# Designing an antibody against RlpA

The target is the bacterial endolytic peptidoglycan transglycosylase RlpA.

Target sequence: MTATGERFNKRDLTAAHKTLPFGTRVRVTRLDTGANVVVRINDRGPFKPGRIIDLSERAAETLKMTGVGTTPVKLEVLGK

Starting antibody Fv, numbered sequentially along each chain: VH: QVQLQQSGPDVVRPGVSVKISCKGSGYTFTKNDMHWVKQSHAKSLEWIGVIAPDYDYTKYNQKFKGKAAITVDKSSSTAYLELARLTSEDSAIYYCASAYSTPYMAYWGQGTSVTVSS VL: DIVLTQSPATLSVTPGDSVSLSCRASQTVYDNVHWYQQKSHESPRLLIKYINQLESGIPSRFSGSGSGTDFTLSINSVETEDFGMYFCQQGYLFPATFGAGTKLELK

The predicted pose of the binder on its target:
């Protein structure tokens, strides 16, 4: 279960963020490759230093981040 | 109204450098990415690179590494493209282009013509 | 680098005709196809972002469609002001790349 009470589904394009309102749509762009994807914020975190967003598995696959640690990203808030 | 005003045309000899300016107005300069695009003869558009001022991040097309340097002066809301060691293949129109989002280019400067002649 | 192939290279039409311009990517670019118009002696102008999102101020006769690797810009009832070059651009991976363009010209 996510912080919204939503059942977690790794196949959804979703992400965790510390403070953005739940339901916010965000475009996440890798600054090193340009790869980007739109996610919906449905959870809180990450709480590890140096991380600003945690992606679902499908979102990470779209960013080609499966098996990659952390990488610089830009977040563009698109609204709800 | 977003405006990007570029510096005027340059005619230069081979081997020198030029620095093109692009002054942005009508938006929060540091929140947008600034791209540079080359248009050599008729239709061909080539992306040179992008600077993301809020992230202190610059990315170049590999073809332009060592040729181009992209910088910004946040206090004057101005981006710069410097082109080094010019050859006739560098003769083109150079555009700056801005957008809030990185993947596309929403607002374009008027272009700066660079002509390299011997 | 991702290659974008635009076809046809030239479309000759009469005002009032409806047309479709093709852009094919060498690999999936997801929703990251954007379309620009460039008239003679002008800067490029963003028409459509993310396949089908019409930019503010662009007439509704322009529309976009496609997915994956195949994308289309459509113009319903071409007007004389529409003649010029049309470029597609992918923004999925650096370097951003453009197609070679389609010239829309008066028949």
């Amino acid at each position: 279960m996510t912080a919204t009470g939503e059942r977690f589904n790794k196949r959804d394009l979703t992400a965790a963020h510390k403070t953005l309102p739940f339901g916010t749509r965000v475009r996440v762009t890798r600054l090193d490759t340009g790869a980007n994807v739109v996610v919906r914020i449905n959870d809180r975190g990450p709480f590890k230093p140096g991380r600003i967003i945690d992606l679902s598995e499908r979102a990470a696959e779209t960013l080609k981040m499966t098996g990659v640690g952390t990488t610089p990203v830009k977040l563009e808030v698109l609204g709800k | 109204q977003v405006q990007l005003q570029q510096s005027g045309p340059d005619v230069v000899r081979p081997g020198v450098s030029v620095k093109i300016s692009c002054k942005g107005s009508g938006y929060t300069f540091t929140k947008n990415d600034m791209h540079w695009v080359k248009q050599s003869h008729a239709k061909s558009l080539e992306w040179i690179g992008v600077i993301a001022p809020d992230y202190d991040y610059t990315k170049y097309n590999q073809k332009f590494k060592g040729k181009a340097a992209i910088t910004v002066d946040k206090s004057s809301s101005t981006a710069y493209l410097e082109l080094a060691r010019l050859t006739s293949e560098d003769s083109a129109i150079y555009y700056c282009a801005s957008a809030y989002s990185t993947p596309y280019m929403a607002y374009w400067g008027q272009g700066t013509s660079v002509t390299v002649s011997s | 680098d991702i290659v974008l192939t635009q076809s046809p290279a030239t479309l000759s039409v009469t005002p009032g005709d409806s047309v479709s311009l093709s852009c094919r990517a060498s690999q999936t670019v997801y929703d990251n196809v954007h379309w620009y118009q460039q008239k003679s002696h002008e800067s490029p102008r963003l028409l459509i972002k993310y396949i089908n999102q019409l930019e503010s101020g662009i007439p509704s006769r322009f529309s976009g469609s496609g997915s994956g690797t195949d994308f289309t810009l459509s113009i319903n009832s071409v007007e004389t002001e529409d003649f010029g070059m049309y470029f597609c651009q992918q923004g999925y991976l650096f370097p951003a790349t453009f197609g070679a363009g389609t010239k829309l010209e008066l028949k």

All structures and effects on binding described here come from computation, not from experiment.

## The contacts around target Arg27 and Thr29

The first variant combines heavy K31A with light Y50Q and G91Q, and it scores below the starting design, which remains the template. In CDR-L2, light Gln50 keeps the hydrogen bond to target Arg27 but lacks the ring that lay against it. Light Gln91 preserves a backbone bond to target Asn36, while heavy Ala31 gives up a faint contact with target Lys74. Several heavy-chain contacts also disappear, suggesting a shifted fit.

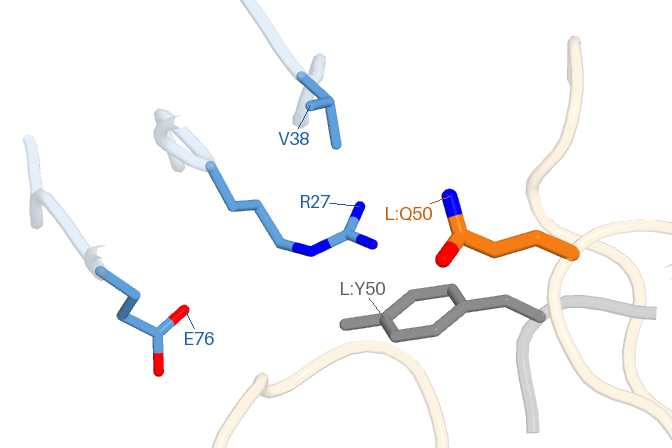
Light Y50Q near target Arg27, Val38 and Glu76, with the old side chain gray, the new one orange and target residues blue. These views use one predicted model apiece and draw its polar contacts as dashes; only those that persist from model to model count as bonds in the text.

With heavy S101W and T102S plus light D31Y, predicted affinity decreases sharply. No reliable binding pose emerges. In the template, heavy Ser101 and Thr102 hydrogen-bond to target Glu76 and Lys74, and light Asp31 forms a salt bridge with target Arg27. Losing that charge pair or crowding CDR-H3 with tryptophan could each be costly.

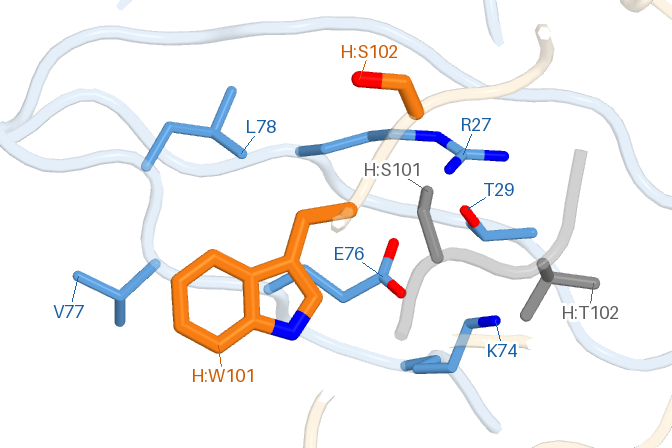
Heavy S101W and T102S beside target Arg27, Thr29, Lys74 and Glu76.

Heavy T102P and P103Q together increase predicted affinity, and this variant becomes the template. Heavy Pro102 loses threonine's hydrogen bond to target Lys74 but rests against both that residue and Thr29. Heavy Gln103 hydrogen-bonds to target Thr29 and leans on Asn36, where proline made only glancing contacts. Its long, polar side chain plausibly suits these polar strand residues, though the two changes share the credit.

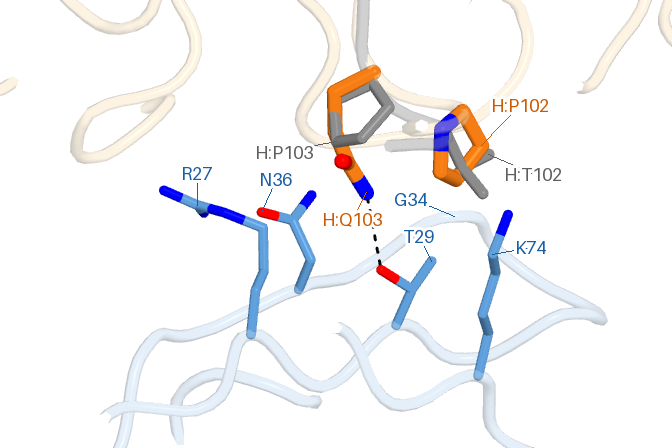
Heavy T102P and P103Q with target Thr29, Asn36 and Lys74.

Next come heavy Q103M and light Y30S and G91E, which score far below the template and yield no dependable pose. Methionine cannot replace heavy Gln103's amide bond to target Thr29, and serine lacks the ring that light Tyr30 sets against target Thr62. Glutamate also adds bulk and charge where light Gly91 approaches target Asn36.

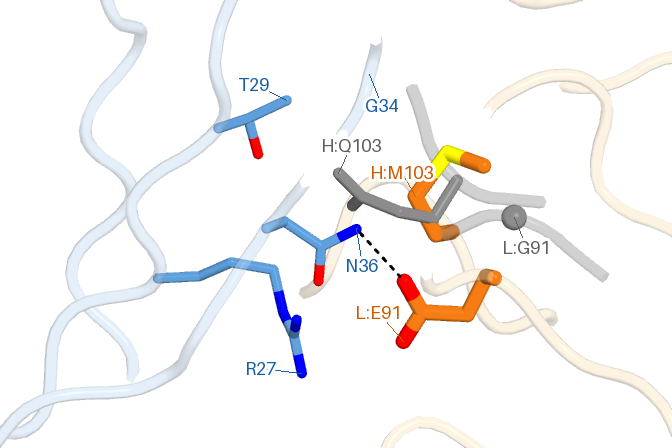
Heavy Q103M and light G91E near target Thr29, Gly34 and Asn36.

## The surface from target Leu31 to Ala35

Combining heavy Y100F with light L93A and F94I is computed to be strongly unfavorable, leaving the pose uncertain. The heavy change removes only a hydroxyl. The light changes trim CDR-L3, where Leu93 contacts target Ala35 and Lys64, and Phe94 covers target Thr33 and Gly34. A side-chain-free glycine leaves a flat patch that may suit a ring better than branched isoleucine.

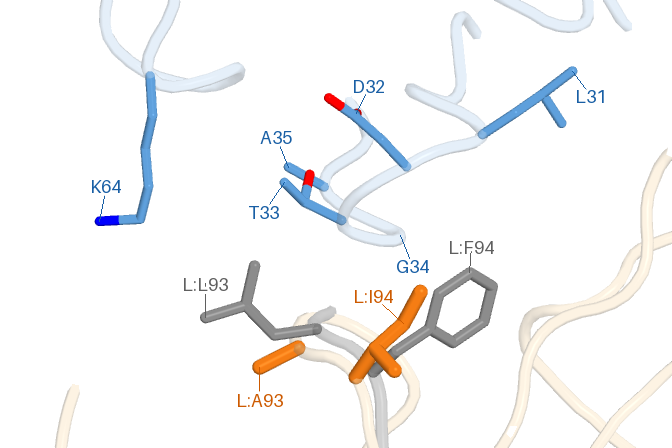
Light L93A and F94I laid onto the template's pose, near target Thr33, Gly34, Ala35 and Lys64.

A variant with heavy T30N, A52L and Y57V scores above the template and replaces it. In CDR-H2, heavy Leu52 just reaches target Leu31 and Lys74, while heavy Val57 surrenders tyrosine's hydrogen bond and most of its contact with target Leu31. Heavy Lys59 settles against target Asp32, heavy Pro102 leaves target Thr29, and heavy Asn30 makes no lasting contact. These contacts do not readily explain the gain.

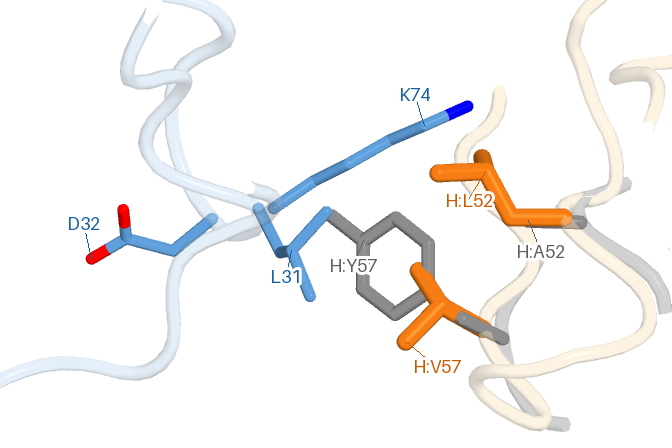
Heavy A52L and Y57V beside target Leu31, Asp32 and Lys74.

Predicted affinity decreases steeply with heavy S101D and light D31E and L93F. The complex has no trustworthy pose, but heavy Asp101 would put a negative charge beside target Glu76. Light Glu31 lengthens the partner of target Arg27, and light Phe93 adds bulk near target Ala35, so poor fit may also contribute.

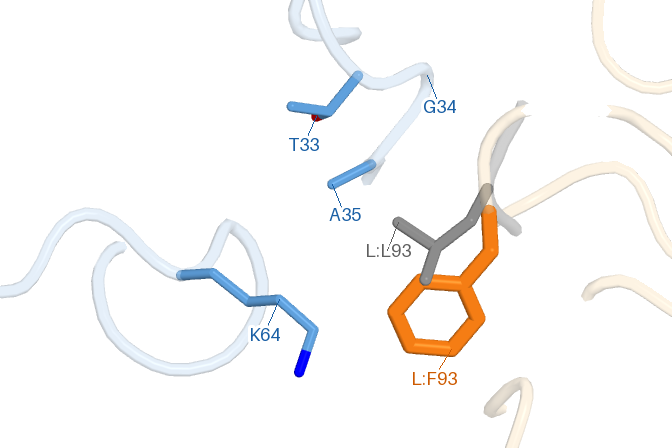
Light L93F laid onto the template's pose, near target Gly34, Ala35 and Lys64.

## Around target Glu76, Thr62 and Asn36

Heavy L52P paired with S101Y scores well below the template, without a credible pose. Proline could distort CDR-H2, and tyrosine, despite its hydroxyl, is probably too long to reproduce heavy Ser101's bond to target Glu76.

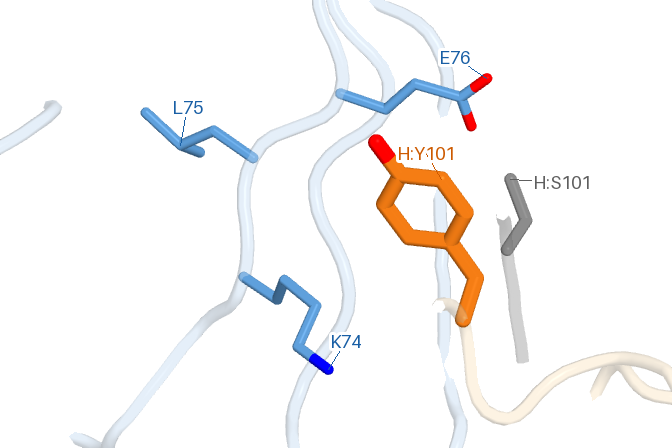
Heavy S101Y near target Lys74, Leu75 and Glu76.

Placing leucine at two sites, heavy Y100L and light Y92L, is computed to be very unfavorable. Both residues keep their backbone hydrogen bonds, to target Lys74 and Ala35 respectively. However, light Tyr92 also lay against target Ala35 and Lys64 and bonded to the backbone of Thr62 in the helix. Leucine does none of this, making that position the likelier source of the loss.

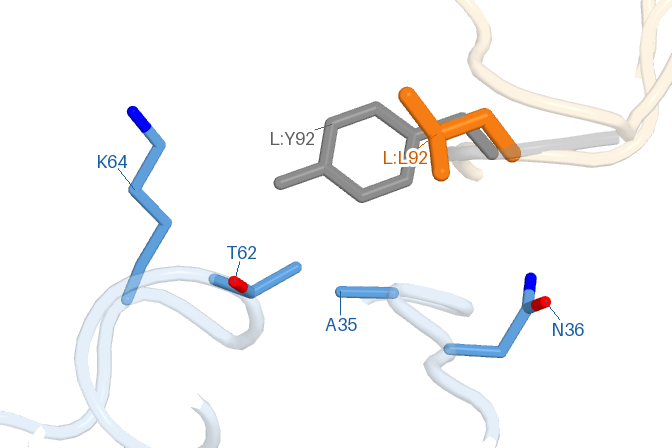
Light Y92L with target Ala35, Asn36, Thr62 and Lys64.

For heavy P102L with light Y92N and F94V, predicted affinity decreases greatly. Heavy Leu102 contacts target Thr29 instead of Lys74. Light Asn92 retains only its backbone bond to target Ala35, and light Val94 holds target Thr33 but uncovers Gly34. Backbone pairing apparently cannot make up for the surface these CDR-L3 rings supplied.

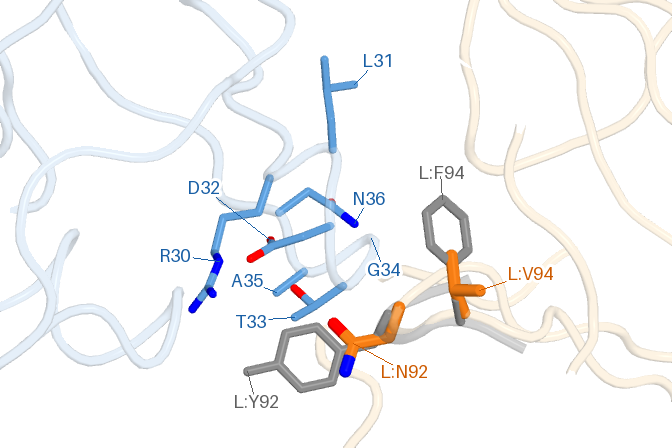
Light Y92N and F94V along target Thr33, Gly34, Ala35 and Asn36.

The combination of heavy L52Y with light N32K and Y92H scores far lower than the template. Heavy Tyr52 gains a hydrogen bond to the backbone of target Leu31, but light His92 only grazes the target. Light Lys32 still bonds to target Asn36, as asparagine did, yet brings positive charge close to target Arg27. That repulsion may explain why light Asp31 loses its salt bridge. Light Tyr30 also leaves target Thr62.

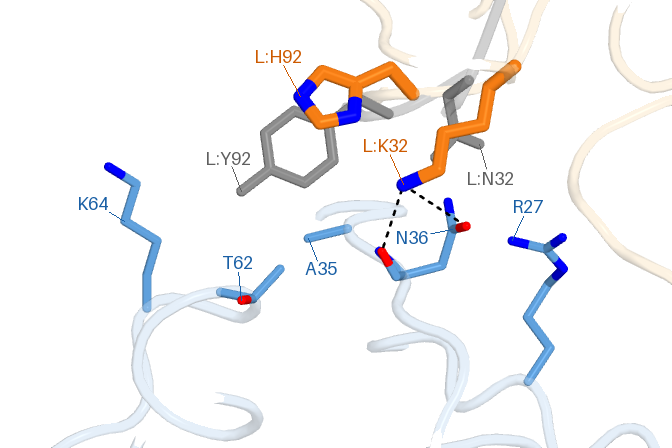
Light N32K and Y92H near target Arg27, Asn36, Thr62 and Lys64.

Heavy L52K with light Y30H and G91A also brings a large decrease in predicted affinity. Light His30 maintains contact with target Thr62, but light Ala91 loses glycine's backbone bond to target Asn36. Heavy Lys52 lies against target Leu31, and heavy Asp33's salt bridge to target Lys74 disappears, possibly disturbed by the added positive charge.

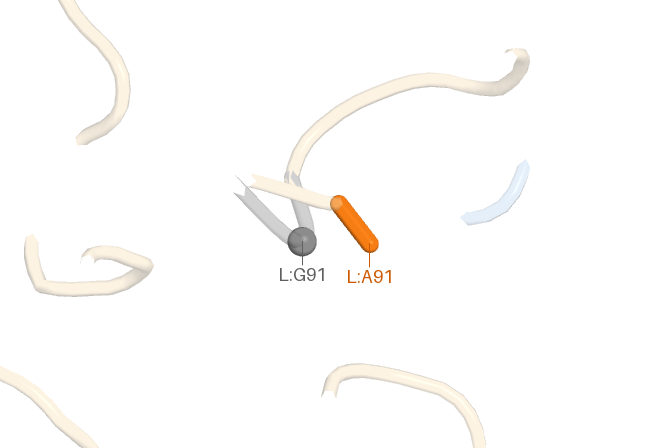
Light G91A, with no target residue close enough to be drawn.

## The aromatic positions in CDR-H3 and the light chain

Heavy Y100F and light Y50F leave predicted affinity about the same, and the template stays. Heavy Phe100 keeps the backbone bond to target Lys74. Light Phe50 loses the hydrogen bond to target Arg27 but still lies against it, suggesting that this ring matters more than its hydroxyl.

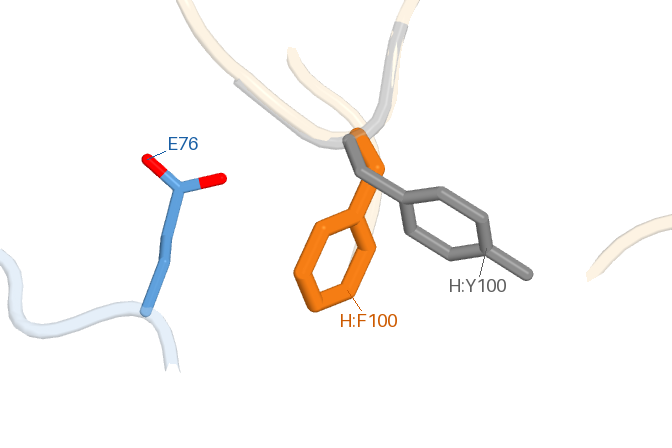
Heavy Y100F beside target Glu76.

The variant carrying heavy Y100N and light F94Y scores roughly level with the template and is not retained. Heavy Asn100 makes the same backbone bond to target Lys74, so a ring seems unnecessary there. Light Tyr94 reproduces phenylalanine's contacts with target Thr33 and Gly34.

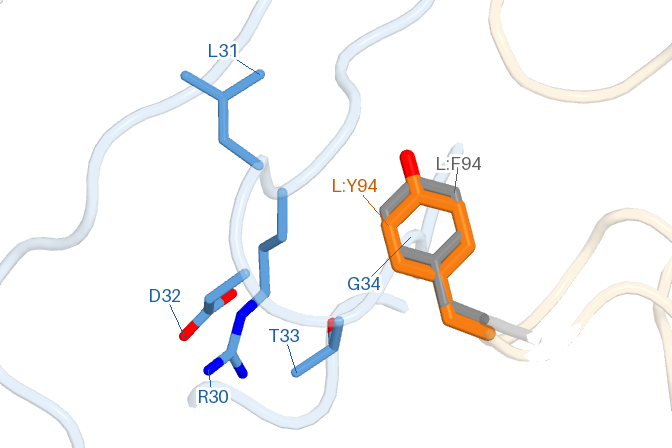
Light F94Y next to target Asp32, Thr33 and Gly34.

Heavy L52K and S101A together with light F94S are computed to be highly unfavorable, and no convincing pose is found. Alanine removes the hydroxyl that bonds to target Glu76, serine removes the ring over target Gly34, and lysine adds positive charge near target Lys74. Their separate costs cannot be resolved.

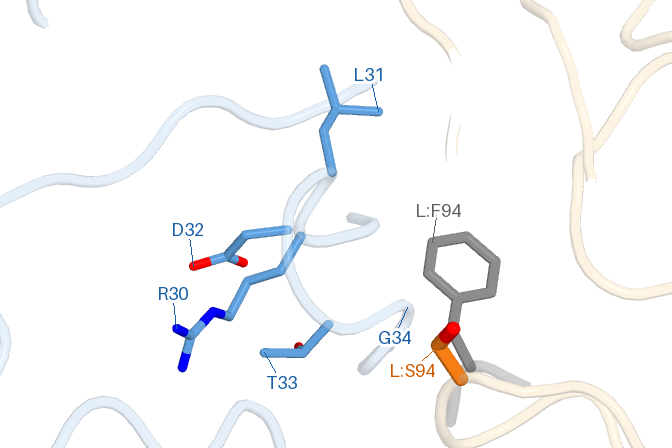
Light F94S laid onto the template's pose, near target Thr33 and Gly34.

## The polar partners of target Glu76, Thr29 and Lys74

Predicted affinity decreases with heavy S101G and Q103P. The side-chain hydrogen bonds to target Glu76 and Thr29 vanish, and CDR-H3 appears to slide: heavy Pro103 meets target Arg27, while heavy Tyr100 trades target Lys74 for Arg27 and Val77. Light Asp31 loses its salt bridge, and heavy Asp33 ends up near the like-charged target Glu76.

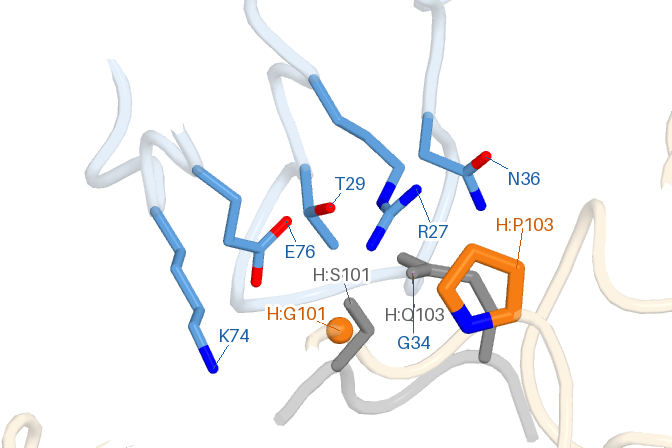
Heavy S101G and Q103P near target Arg27, Thr29, Asn36 and Glu76.

Heavy D33N with light Y50P and Y92W scores below the template. In CDR-H1, heavy Asn33 reduces the salt bridge with target Lys74 to a hydrogen bond, and light Pro50 scarcely reaches target Arg27. Light Trp92 covers target Ala35, Asn36 and Thr62 but lacks tyrosine's bond to the Thr62 backbone. Its broad ring may explain why the loss is milder than with the other replacements there.

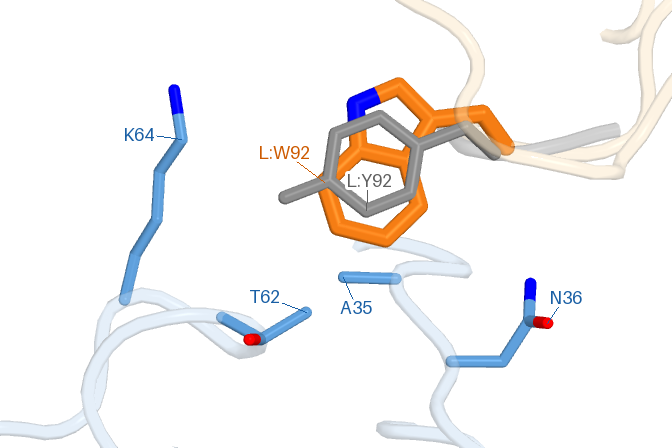
Light Y92W with target Ala35, Asn36, Thr62 and Lys64.

Pairing heavy D33N with Q103P is computed to be unfavorable. The charge pairing with target Lys74 is again lost, and heavy Pro103 only skims target Thr29 and Asn36. New contacts from heavy Lys31, Leu52 and Tyr100 apparently fail to compensate.

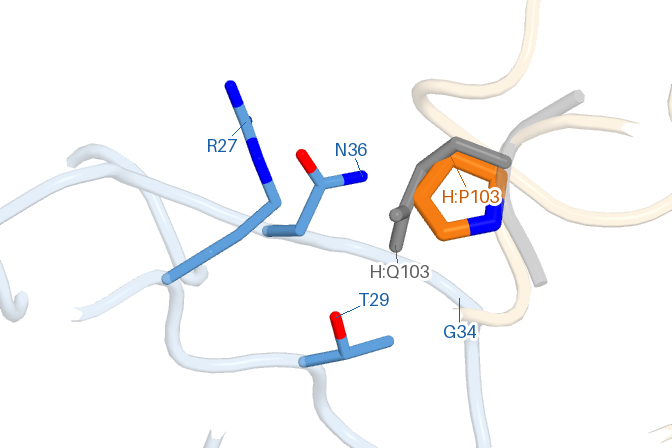
Heavy Q103P near target Arg27, Thr29 and Asn36.

## What RlpA wants from a binder

The best design carries heavy T30N, A52L, Y57V, T102P and P103Q, with the light chain unchanged. It scores far above the starting design, and its predicted interface is moderately confident.

Final sequence: VH: QVQLQQSGPDVVRPGVSVKISCKGSGYTFNKNDMHWVKQSHAKSLEWIGVILPDYDVTKYNQKFKGKAAITVDKSSSTAYLELARLTSEDSAIYYCASAYSPQYMAYWGQGTSVTVSS VL: DIVLTQSPATLSVTPGDSVSLSCRASQTVYDNVHWYQQKSHESPRLLIKYINQLESGIPSRFSGSGSGTDFTLSINSVETEDFGMYFCQQGYLFPATFGAGTKLELK

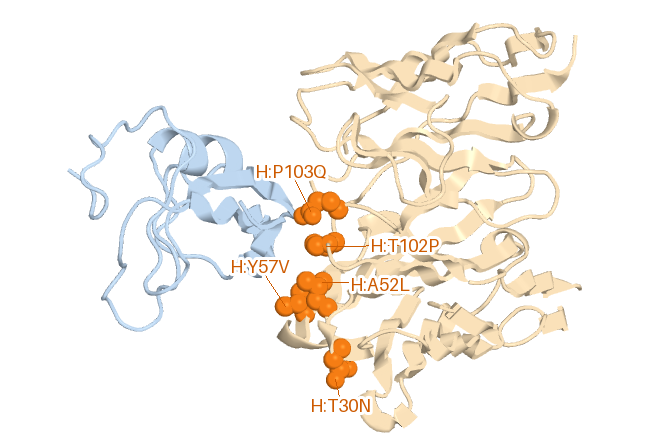
The whole final complex, with the target pale blue, the antibody pale orange and changed side chains as orange spheres.

Because every variant combines changes, preferences at single positions are inferences. The predictions favor acidic partners for the target's basic residues: heavy Asp33 for Lys74 and light Asp31 for Arg27. In CDR-H3, they favor small, polar heavy Ser101 facing target Glu76, followed by Pro102 against target Lys74 and Gln103 bonding to target Thr29. Heavy position 100 works mainly through its backbone and accepts phenylalanine or asparagine. Around target Leu31 and Asp32, the favored arrangement keeps heavy Tyr55 and Lys59, with aliphatic residues at heavy 52 and 57.

On the light chain, the predictions favor Tyr92 reaching from target Ala35 to Thr62, phenylalanine or tyrosine at 94 over target Gly34, and a ring at 50 against target Arg27. Light Gly91 and Asn32 hold target Asn36, supported by light Tyr30 and Leu93 on either side of Tyr92's contact patch.

The changes to avoid, by these predictions, are shrinking the CDR-L3 rings, enlarging light Gly91, replacing heavy Ser101, neutralizing either salt bridge, and placing like charges beside target Arg27, Lys74 or Glu76.